Researcher: The target is human Wiskott-Aldrich syndrome protein: GHMSGFKHVSHVGWDPQNGFDVNNLDPDLRSLFSRAGISEAQLTDAETSKLIYDFIEDQGGLEAVRQEMRRQ

The starting antibody Fv, numbered sequentially along each chain, is: VH: EVKLVESGEGLVKPGGSLKLSCAASGFQIFVYALSWVRQTPEKRLDWVAYIKAIINEPYYADTVKGRFTISRDNARNTLYLQMSSLKSEDTAMYYCTRGYPPRRTRGFAVWGTGTTVTVSS VL: DIVMTQSQKFMSTSVGDRVSVTCKASQNVGNKLAWYQQKSGQSPKVVIYSASTRASGVPDRFTGSGSGTDFTLTISNVQSEDLAEYFCHQGYSNSHTFGGGTKLEIK

Here is the predicted structure of the unmutated complex.
């Protein structure tokens, strides 16, 4: 398949090797992670960030997070 | 090694309150669904409540809705169950459980040792 | 709530035998069915999840089968350490429910 170099950019900005890009984090994700007490080290740790990413995808991705943040 | 240890056992009268704690070690609780499951004196297992990974979205069995509150403190790596308006049918051994990693099935993958709640006049 | 029925409350068997514990759900739960083993004085532990997947460390003599509404836990070559109570559980709905349990005794 075609590789554009934009892996996961349209979803939540997670990378299997480096975790979340904390410098370009979606505002709603930043709010979620802050509320949950999730540290920058956890977001960039490969194993921990994968668990967080899998949770977000289980919920329906970024749009599900935005809906949850509006409910709060 | 993954470990869950409950505390807060007590003997209370009907209408009373009690708070249970579950101390977790060997993993970070914030990334897992956590649950309370109880076992009655007749050995019946009843799910009580669970709280989703990361967000504080709780779910309760109908028999405890409005009386029990599940919560977690990620900094202390501890799960709680605040019980109020206790009834004799709440008498049980209460287990803390941890779910599977996200994108796996739902269930009770790891169980604590249990703590006893007795509600009696 | 989804009612989980284990019609066999008590079963007696001998070492080396094959025994089957049954569980029936009041509605279709797909493969969201688990089996828990509880030995006397201990907490339950999962032995089968997703209807047929053995949990880590569970001997291959434990086999789960079925889907939808009818499920079976089969223990082949029963060993003395299999003396326990076995509970089925559905995780299909947000309202988790368990079967009433089947106590296996070994002579």

Modeller: All structures and effects here come from comparing computed models, not from measurement.

Researcher: What happens with heavy-chain glutamate 57 to arginine in CDR-H2, plus arginine 103 to glycine in CDR-H3?

Modeller: The pair is predicted to stabilize the complex greatly and becomes the running best. Glu57 sits near the target's Glu68, like charge against like, whereas Arg57 forms a salt bridge with it. Gly103 gives up salt bridges to target Asp54 and Glu57 and only grazes Asp58. Relieving the repulsion plausibly drives the gain, though neither replacement appears alone.

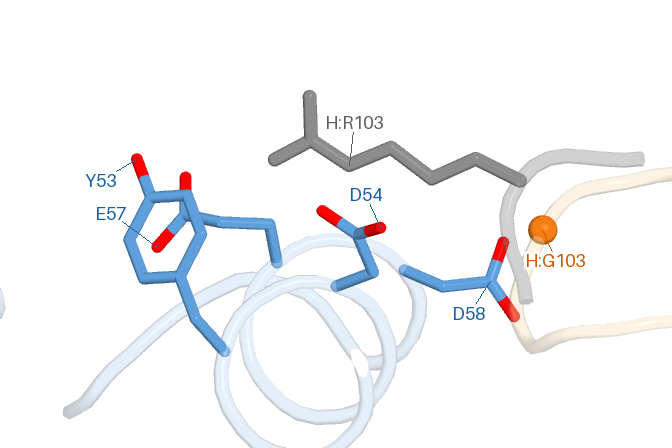
Heavy-chain arginine 103 to glycine near target Asp54, Glu57 and Asp58, with the old side chain gray, the new orange and target residues blue. These views use one predicted model apiece and draw its polar contacts as dashes; a bond that most other predictions lack is treated as absent in the text.

Researcher: And heavy-chain isoleucine 55 to tryptophan, with glycine 103 to leucine?

Modeller: That is a poorer predicted binder than the running best. Ile55, in CDR-H2, touches target Phe55 and Glu68. Tryptophan adds Leu32, Ala64, Val65 and a hydrogen bond to Gln59, while Leu103 meets target Phe55. However, heavy-chain Pro102 loses target Leu51 and Phe55, and heavy-chain Gln28 loses a hydrogen bond to Thr48, so the added bulk may unseat other contacts.

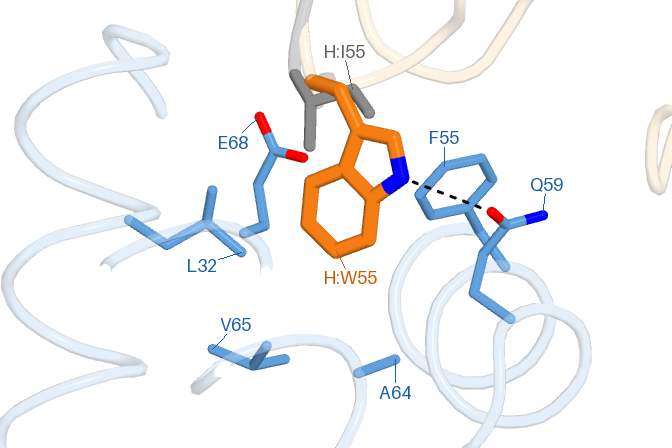
Heavy-chain isoleucine 55 to tryptophan among target Leu32, Phe55, Gln59 and Glu68.

Researcher: What about heavy-chain isoleucine 54 to phenylalanine, with glycine 103 to arginine?

Modeller: By the model, it is far less likely to bind. Ile54, in CDR-H2, nestles against target Leu32, Ile52 and Phe55; the ring trades Leu32 for Ile38, and heavy-chain Gln28 again loses its bond to Thr48. Arg103 regains both salt bridges, which suggests that the ring fits poorly, without proving it.

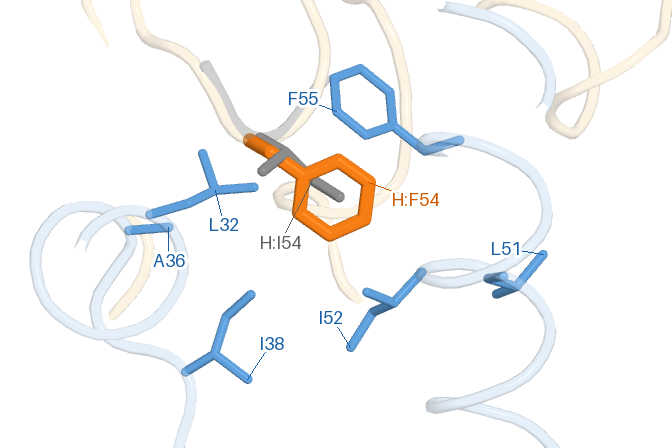
Heavy-chain isoleucine 54 to phenylalanine beside target Leu32, Ile38, Ile52 and Phe55.

Researcher: How does heavy-chain valine 31 to isoleucine fare alongside isoleucine 55 to phenylalanine?

Modeller: It is a better predicted binder, and both replacements carry forward. In CDR-H1, Ile31 keeps valine's contact with target Leu51 and also reaches Ile52. Heavy-chain Phe55 adds target Leu32, Gln59 and a backbone hydrogen bond to Arg35. Both probably cover more of the greasy surface of the target's helices.

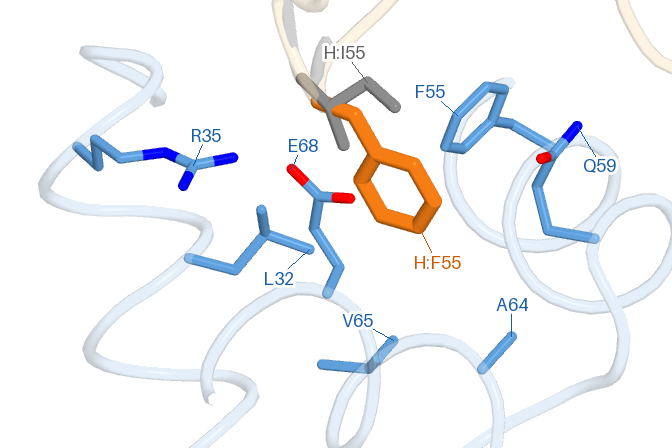
Heavy-chain isoleucine 55 to phenylalanine near target Leu32, Arg35, Phe55 and Gln59.

Researcher: Suppose the only replacement is heavy-chain phenylalanine 55 to isoleucine.

Modeller: This reversal is predicted to destabilize the complex. The contacts with target Leu32, Gln59 and Arg35 vanish, leaving Phe55 and Glu68. That isolates a contribution from the ring in the running best.

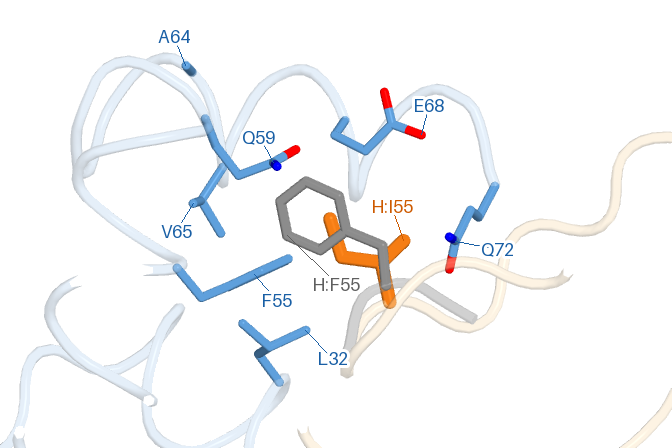
Heavy-chain phenylalanine 55 to isoleucine near target Leu32, Phe55 and Glu68.

Researcher: And heavy-chain phenylalanine 30 to leucine, in CDR-H1?

Modeller: The model makes it less likely to bind. Phe30 spans target Ile38, Gln42, Thr48 and Ile52, while leucine keeps only the isoleucines. Heavy-chain Ile54 also loses target Ile38, and Pro102 loses Leu51. Staying hydrophobic is apparently not enough here.

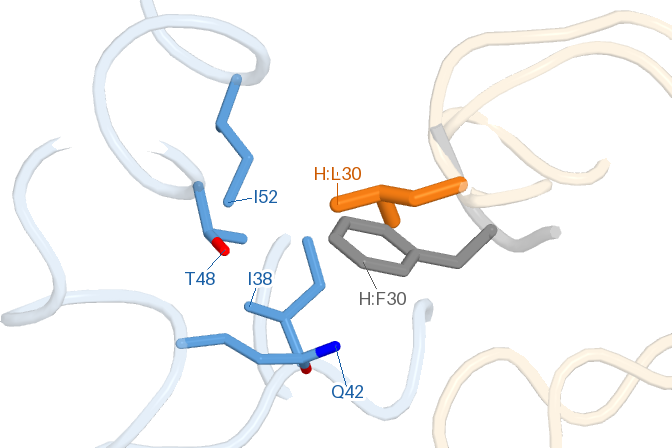
Heavy-chain phenylalanine 30 to leucine beside target Ile38, Gln42, Thr48 and Ile52.

Researcher: What does heavy-chain phenylalanine 55 to aspartate do?

Modeller: It gives a much poorer predicted binder. The model cannot place the complex reliably, so the new contacts are unknown. Presumably a short acid cannot cover target Leu32 and Phe55 as the ring does, and it may repel Glu68.

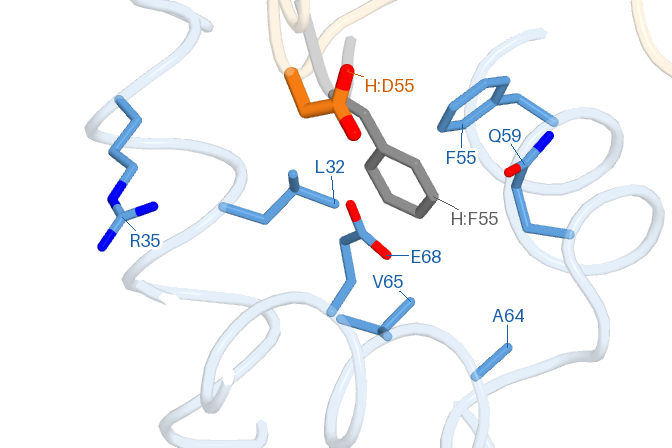
Heavy-chain phenylalanine 55 to aspartate, with target Leu32, Phe55 and Glu68.

Researcher: What about heavy-chain phenylalanine 30 to alanine together with phenylalanine 55 to arginine?

Modeller: Together they are predicted to destabilize the complex severely, and no trustworthy arrangement emerges. The step removes both the ring against target Ile38 and Ile52 and the ring against Leu32 and Phe55. Either loss could be responsible.

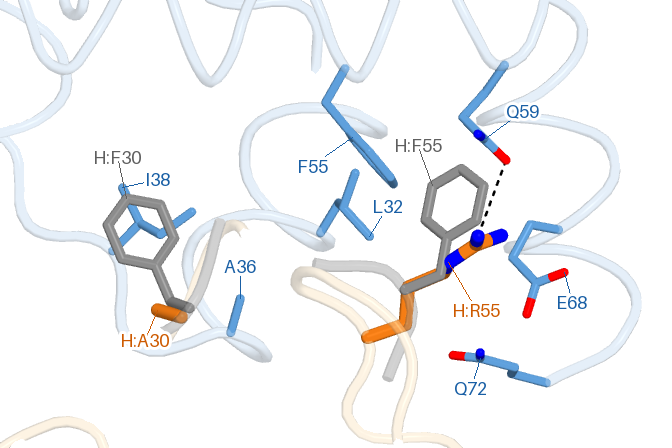
Heavy-chain phenylalanine 30 to alanine and phenylalanine 55 to arginine, with target Leu32, Ile38, Phe55 and Glu68.

Researcher: And heavy-chain isoleucine 31 to threonine, with proline 102 to aspartate?

Modeller: That design is far less likely to bind, by the model, and its docking is uncertain. In the running best, Ile31 lies against target Leu51 and Ile52, and Pro102 in CDR-H3 against Leu51, Asp54 and Phe55. Polar groups probably suit this patch badly, especially an acid near Asp54, but the two effects cannot be separated.

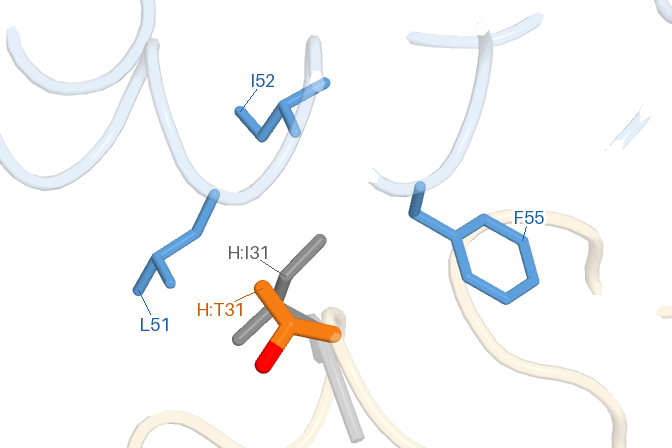
Heavy-chain isoleucine 31 to threonine, with target Leu51, Ile52 and Phe55.

Researcher: How about heavy-chain phenylalanine 55 to asparagine?

Modeller: It is a much poorer predicted binder, with no dependable docking. Asparagine resembles aspartate but is neutral, so charge alone seems not to explain aspartate's result. Losing the hydrophobic cover over target Leu32 and Phe55 fits both.

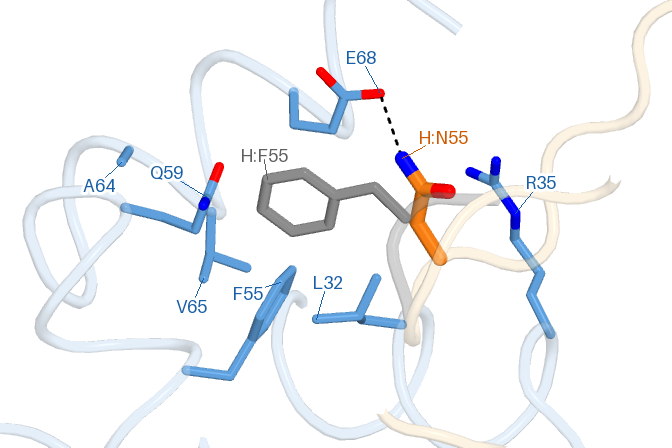
Heavy-chain phenylalanine 55 to asparagine, with target Leu32, Phe55 and Gln59.

Researcher: What comes of heavy-chain glutamine 28 to asparagine plus phenylalanine 30 to glutamate, both in CDR-H1?

Modeller: Predicted binding is essentially unchanged, and the running best stays. The shorter Asn28 loses glutamine's hydrogen bond to target Gln42, while Glu30 makes one there in place of the ring's packing. Heavy-chain Pro102 loses target Asp54. The new bond may compensate, but the contacts do not fully explain why this pair is tolerated when Leu30 is not.

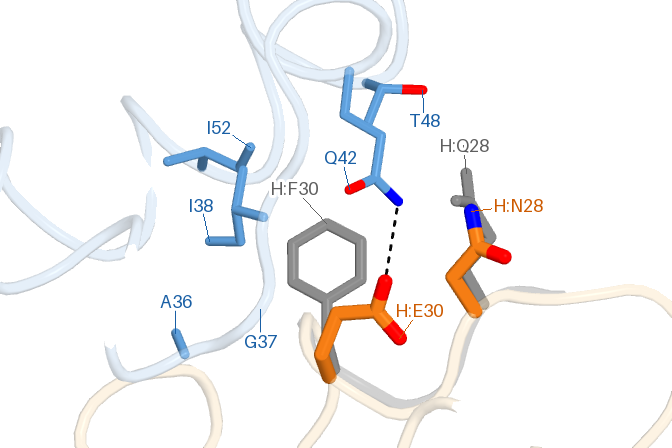
Heavy-chain glutamine 28 to asparagine and phenylalanine 30 to glutamate near target Ile38, Gln42 and Thr48.

Researcher: And heavy-chain alanine 53 to leucine, in CDR-H2?

Modeller: A large destabilization of the complex is predicted. Alanine rests against target Phe55, whereas leucine holds no consistent contact with the target. There is probably room for only a small side chain.

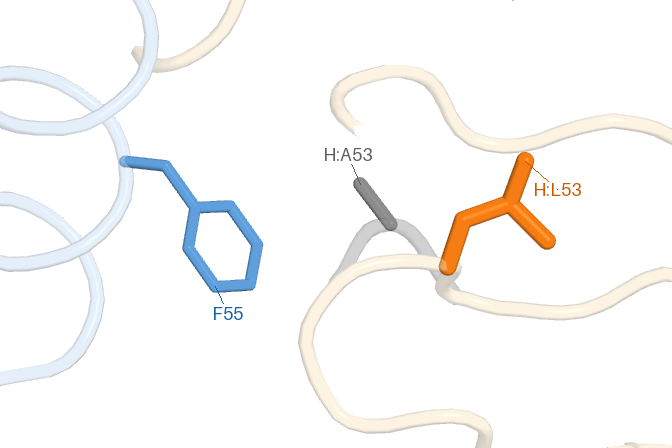
Heavy-chain alanine 53 to leucine, with target Phe55.

Researcher: What about heavy-chain lysine 52 to histidine and phenylalanine 55 to leucine, both in CDR-H2?

Modeller: The model rates that far less likely to bind. His52 swaps lysine's hydrogen bond to target Gln59 for contact with Phe55. Leu55, like isoleucine, touches only target Phe55 and Glu68. Both positions let go of Gln59, and either may contribute.

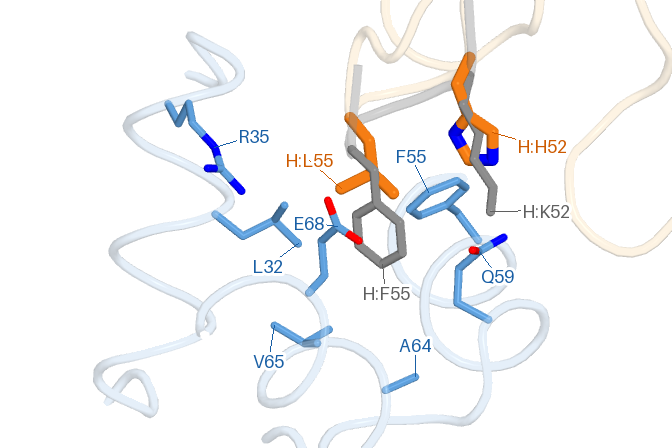
Heavy-chain lysine 52 to histidine and phenylalanine 55 to leucine near target Leu32, Phe55 and Gln59.

Researcher: And heavy-chain lysine 52 to glutamine alone?

Modeller: This is predicted to stabilize the complex, and it becomes the running best. Both residues hydrogen-bond to target Gln59, so the contacts do not explain the gain. A neutral amide may simply cost less to shield from water than a charge.

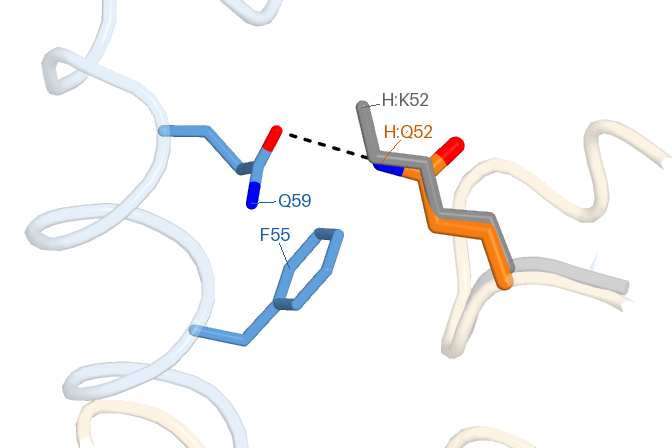
Heavy-chain lysine 52 to glutamine beside target Phe55 and Gln59.

Researcher: How does heavy-chain isoleucine 54 to serine fare with phenylalanine 55 to tyrosine?

Modeller: It is a far poorer predicted binder, with no reliable placement. Serine removes the hydrophobic bulk against target Leu32, Ile52 and Phe55. Tyrosine adds a hydroxyl to a ring that now also touches target Val65. Serine seems the harsher replacement, but neither is isolated.

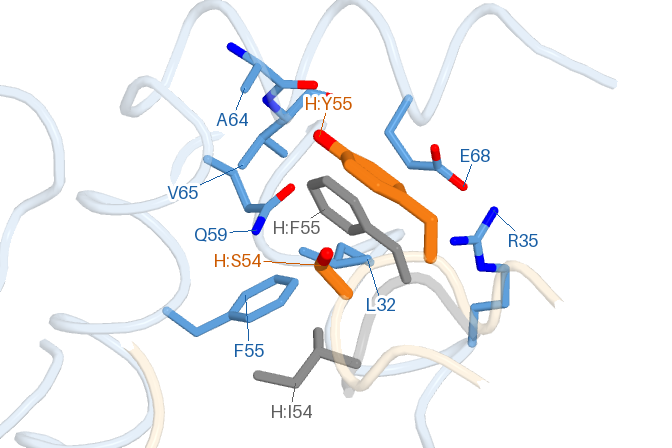
Heavy-chain isoleucine 54 to serine and phenylalanine 55 to tyrosine, overlaid on the earlier design's pose near target Leu32, Phe55 and Val65.

Researcher: And heavy-chain glycine 103 to lysine?

Modeller: Predicted binding stays about level, so glycine remains. Where glycine just brushes target Asp58, lysine lies against Asp54 and Asp58 and makes a backbone hydrogen bond to Asp58. These extra contacts seem to add little.

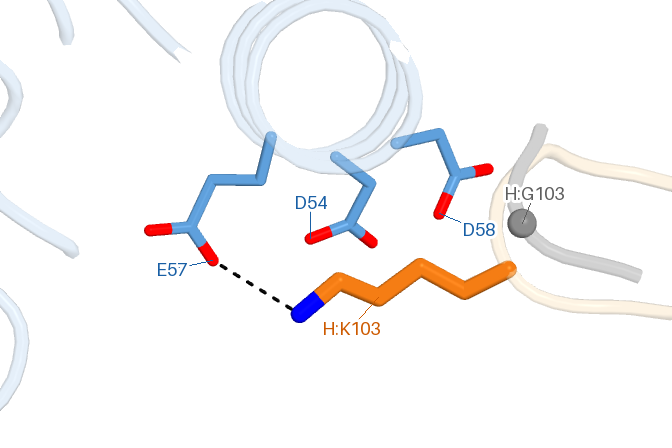
Heavy-chain glycine 103 to lysine near target Asp54, Glu57 and Asp58.

Researcher: Which design is best overall?

Modeller: The one carrying heavy-chain Ile31, Gln52, Phe55, Arg57 and Gly103, with no light-chain replacements. It is a far better predicted binder than the start, with a confidently modelled interface. Its sequence is: VH: EVKLVESGEGLVKPGGSLKLSCAASGFQIFIYALSWVRQTPEKRLDWVAYIQAIFNRPYYADTVKGRFTISRDNARNTLYLQMSSLKSEDTAMYYCTRGYPPGRTRGFAVWGTGTTVTVSS VL: DIVMTQSQKFMSTSVGDRVSVTCKASQNVGNKLAWYQQKSGQSPKVVIYSASTRASGVPDRFTGSGSGTDFTLTISNVQSEDLAEYFCHQGYSNSHTFGGGTKLEIK

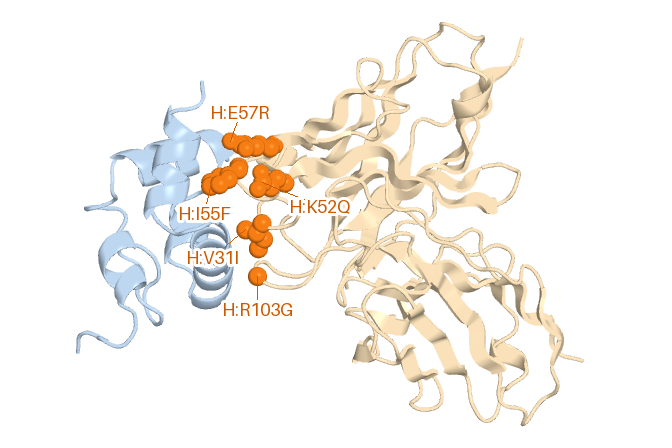
The final complex, with the target pale blue, the binder pale orange and side chains that differ from the start as orange spheres.

Researcher: What does this target want from a binder?

Modeller: The predictions favor a fitted hydrophobic surface against target Leu32, Leu51, Ile52 and Phe55, supplied by heavy-chain Ile31, a small Ala53, Ile54, Phe55 and Pro102. Phenylalanine beats leucine at heavy-chain 30, though glutamate is tolerated alongside Asn28.

Around that core, they favor heavy-chain Gln52 facing target Gln59 and, less certainly, Arg57 facing Glu68. Heavy-chain Gln28 and framework Asn74 retain hydrogen bonds to target Gln42 and the Ala36 backbone, while heavy-chain 103 takes glycine or lysine about equally.

They disfavor small polar residues at heavy-chain 55, extra bulk at 53 and, from paired replacements only, polar substitutes at 31, 54 or 102. Additional contacts alone do not make a better predicted binder.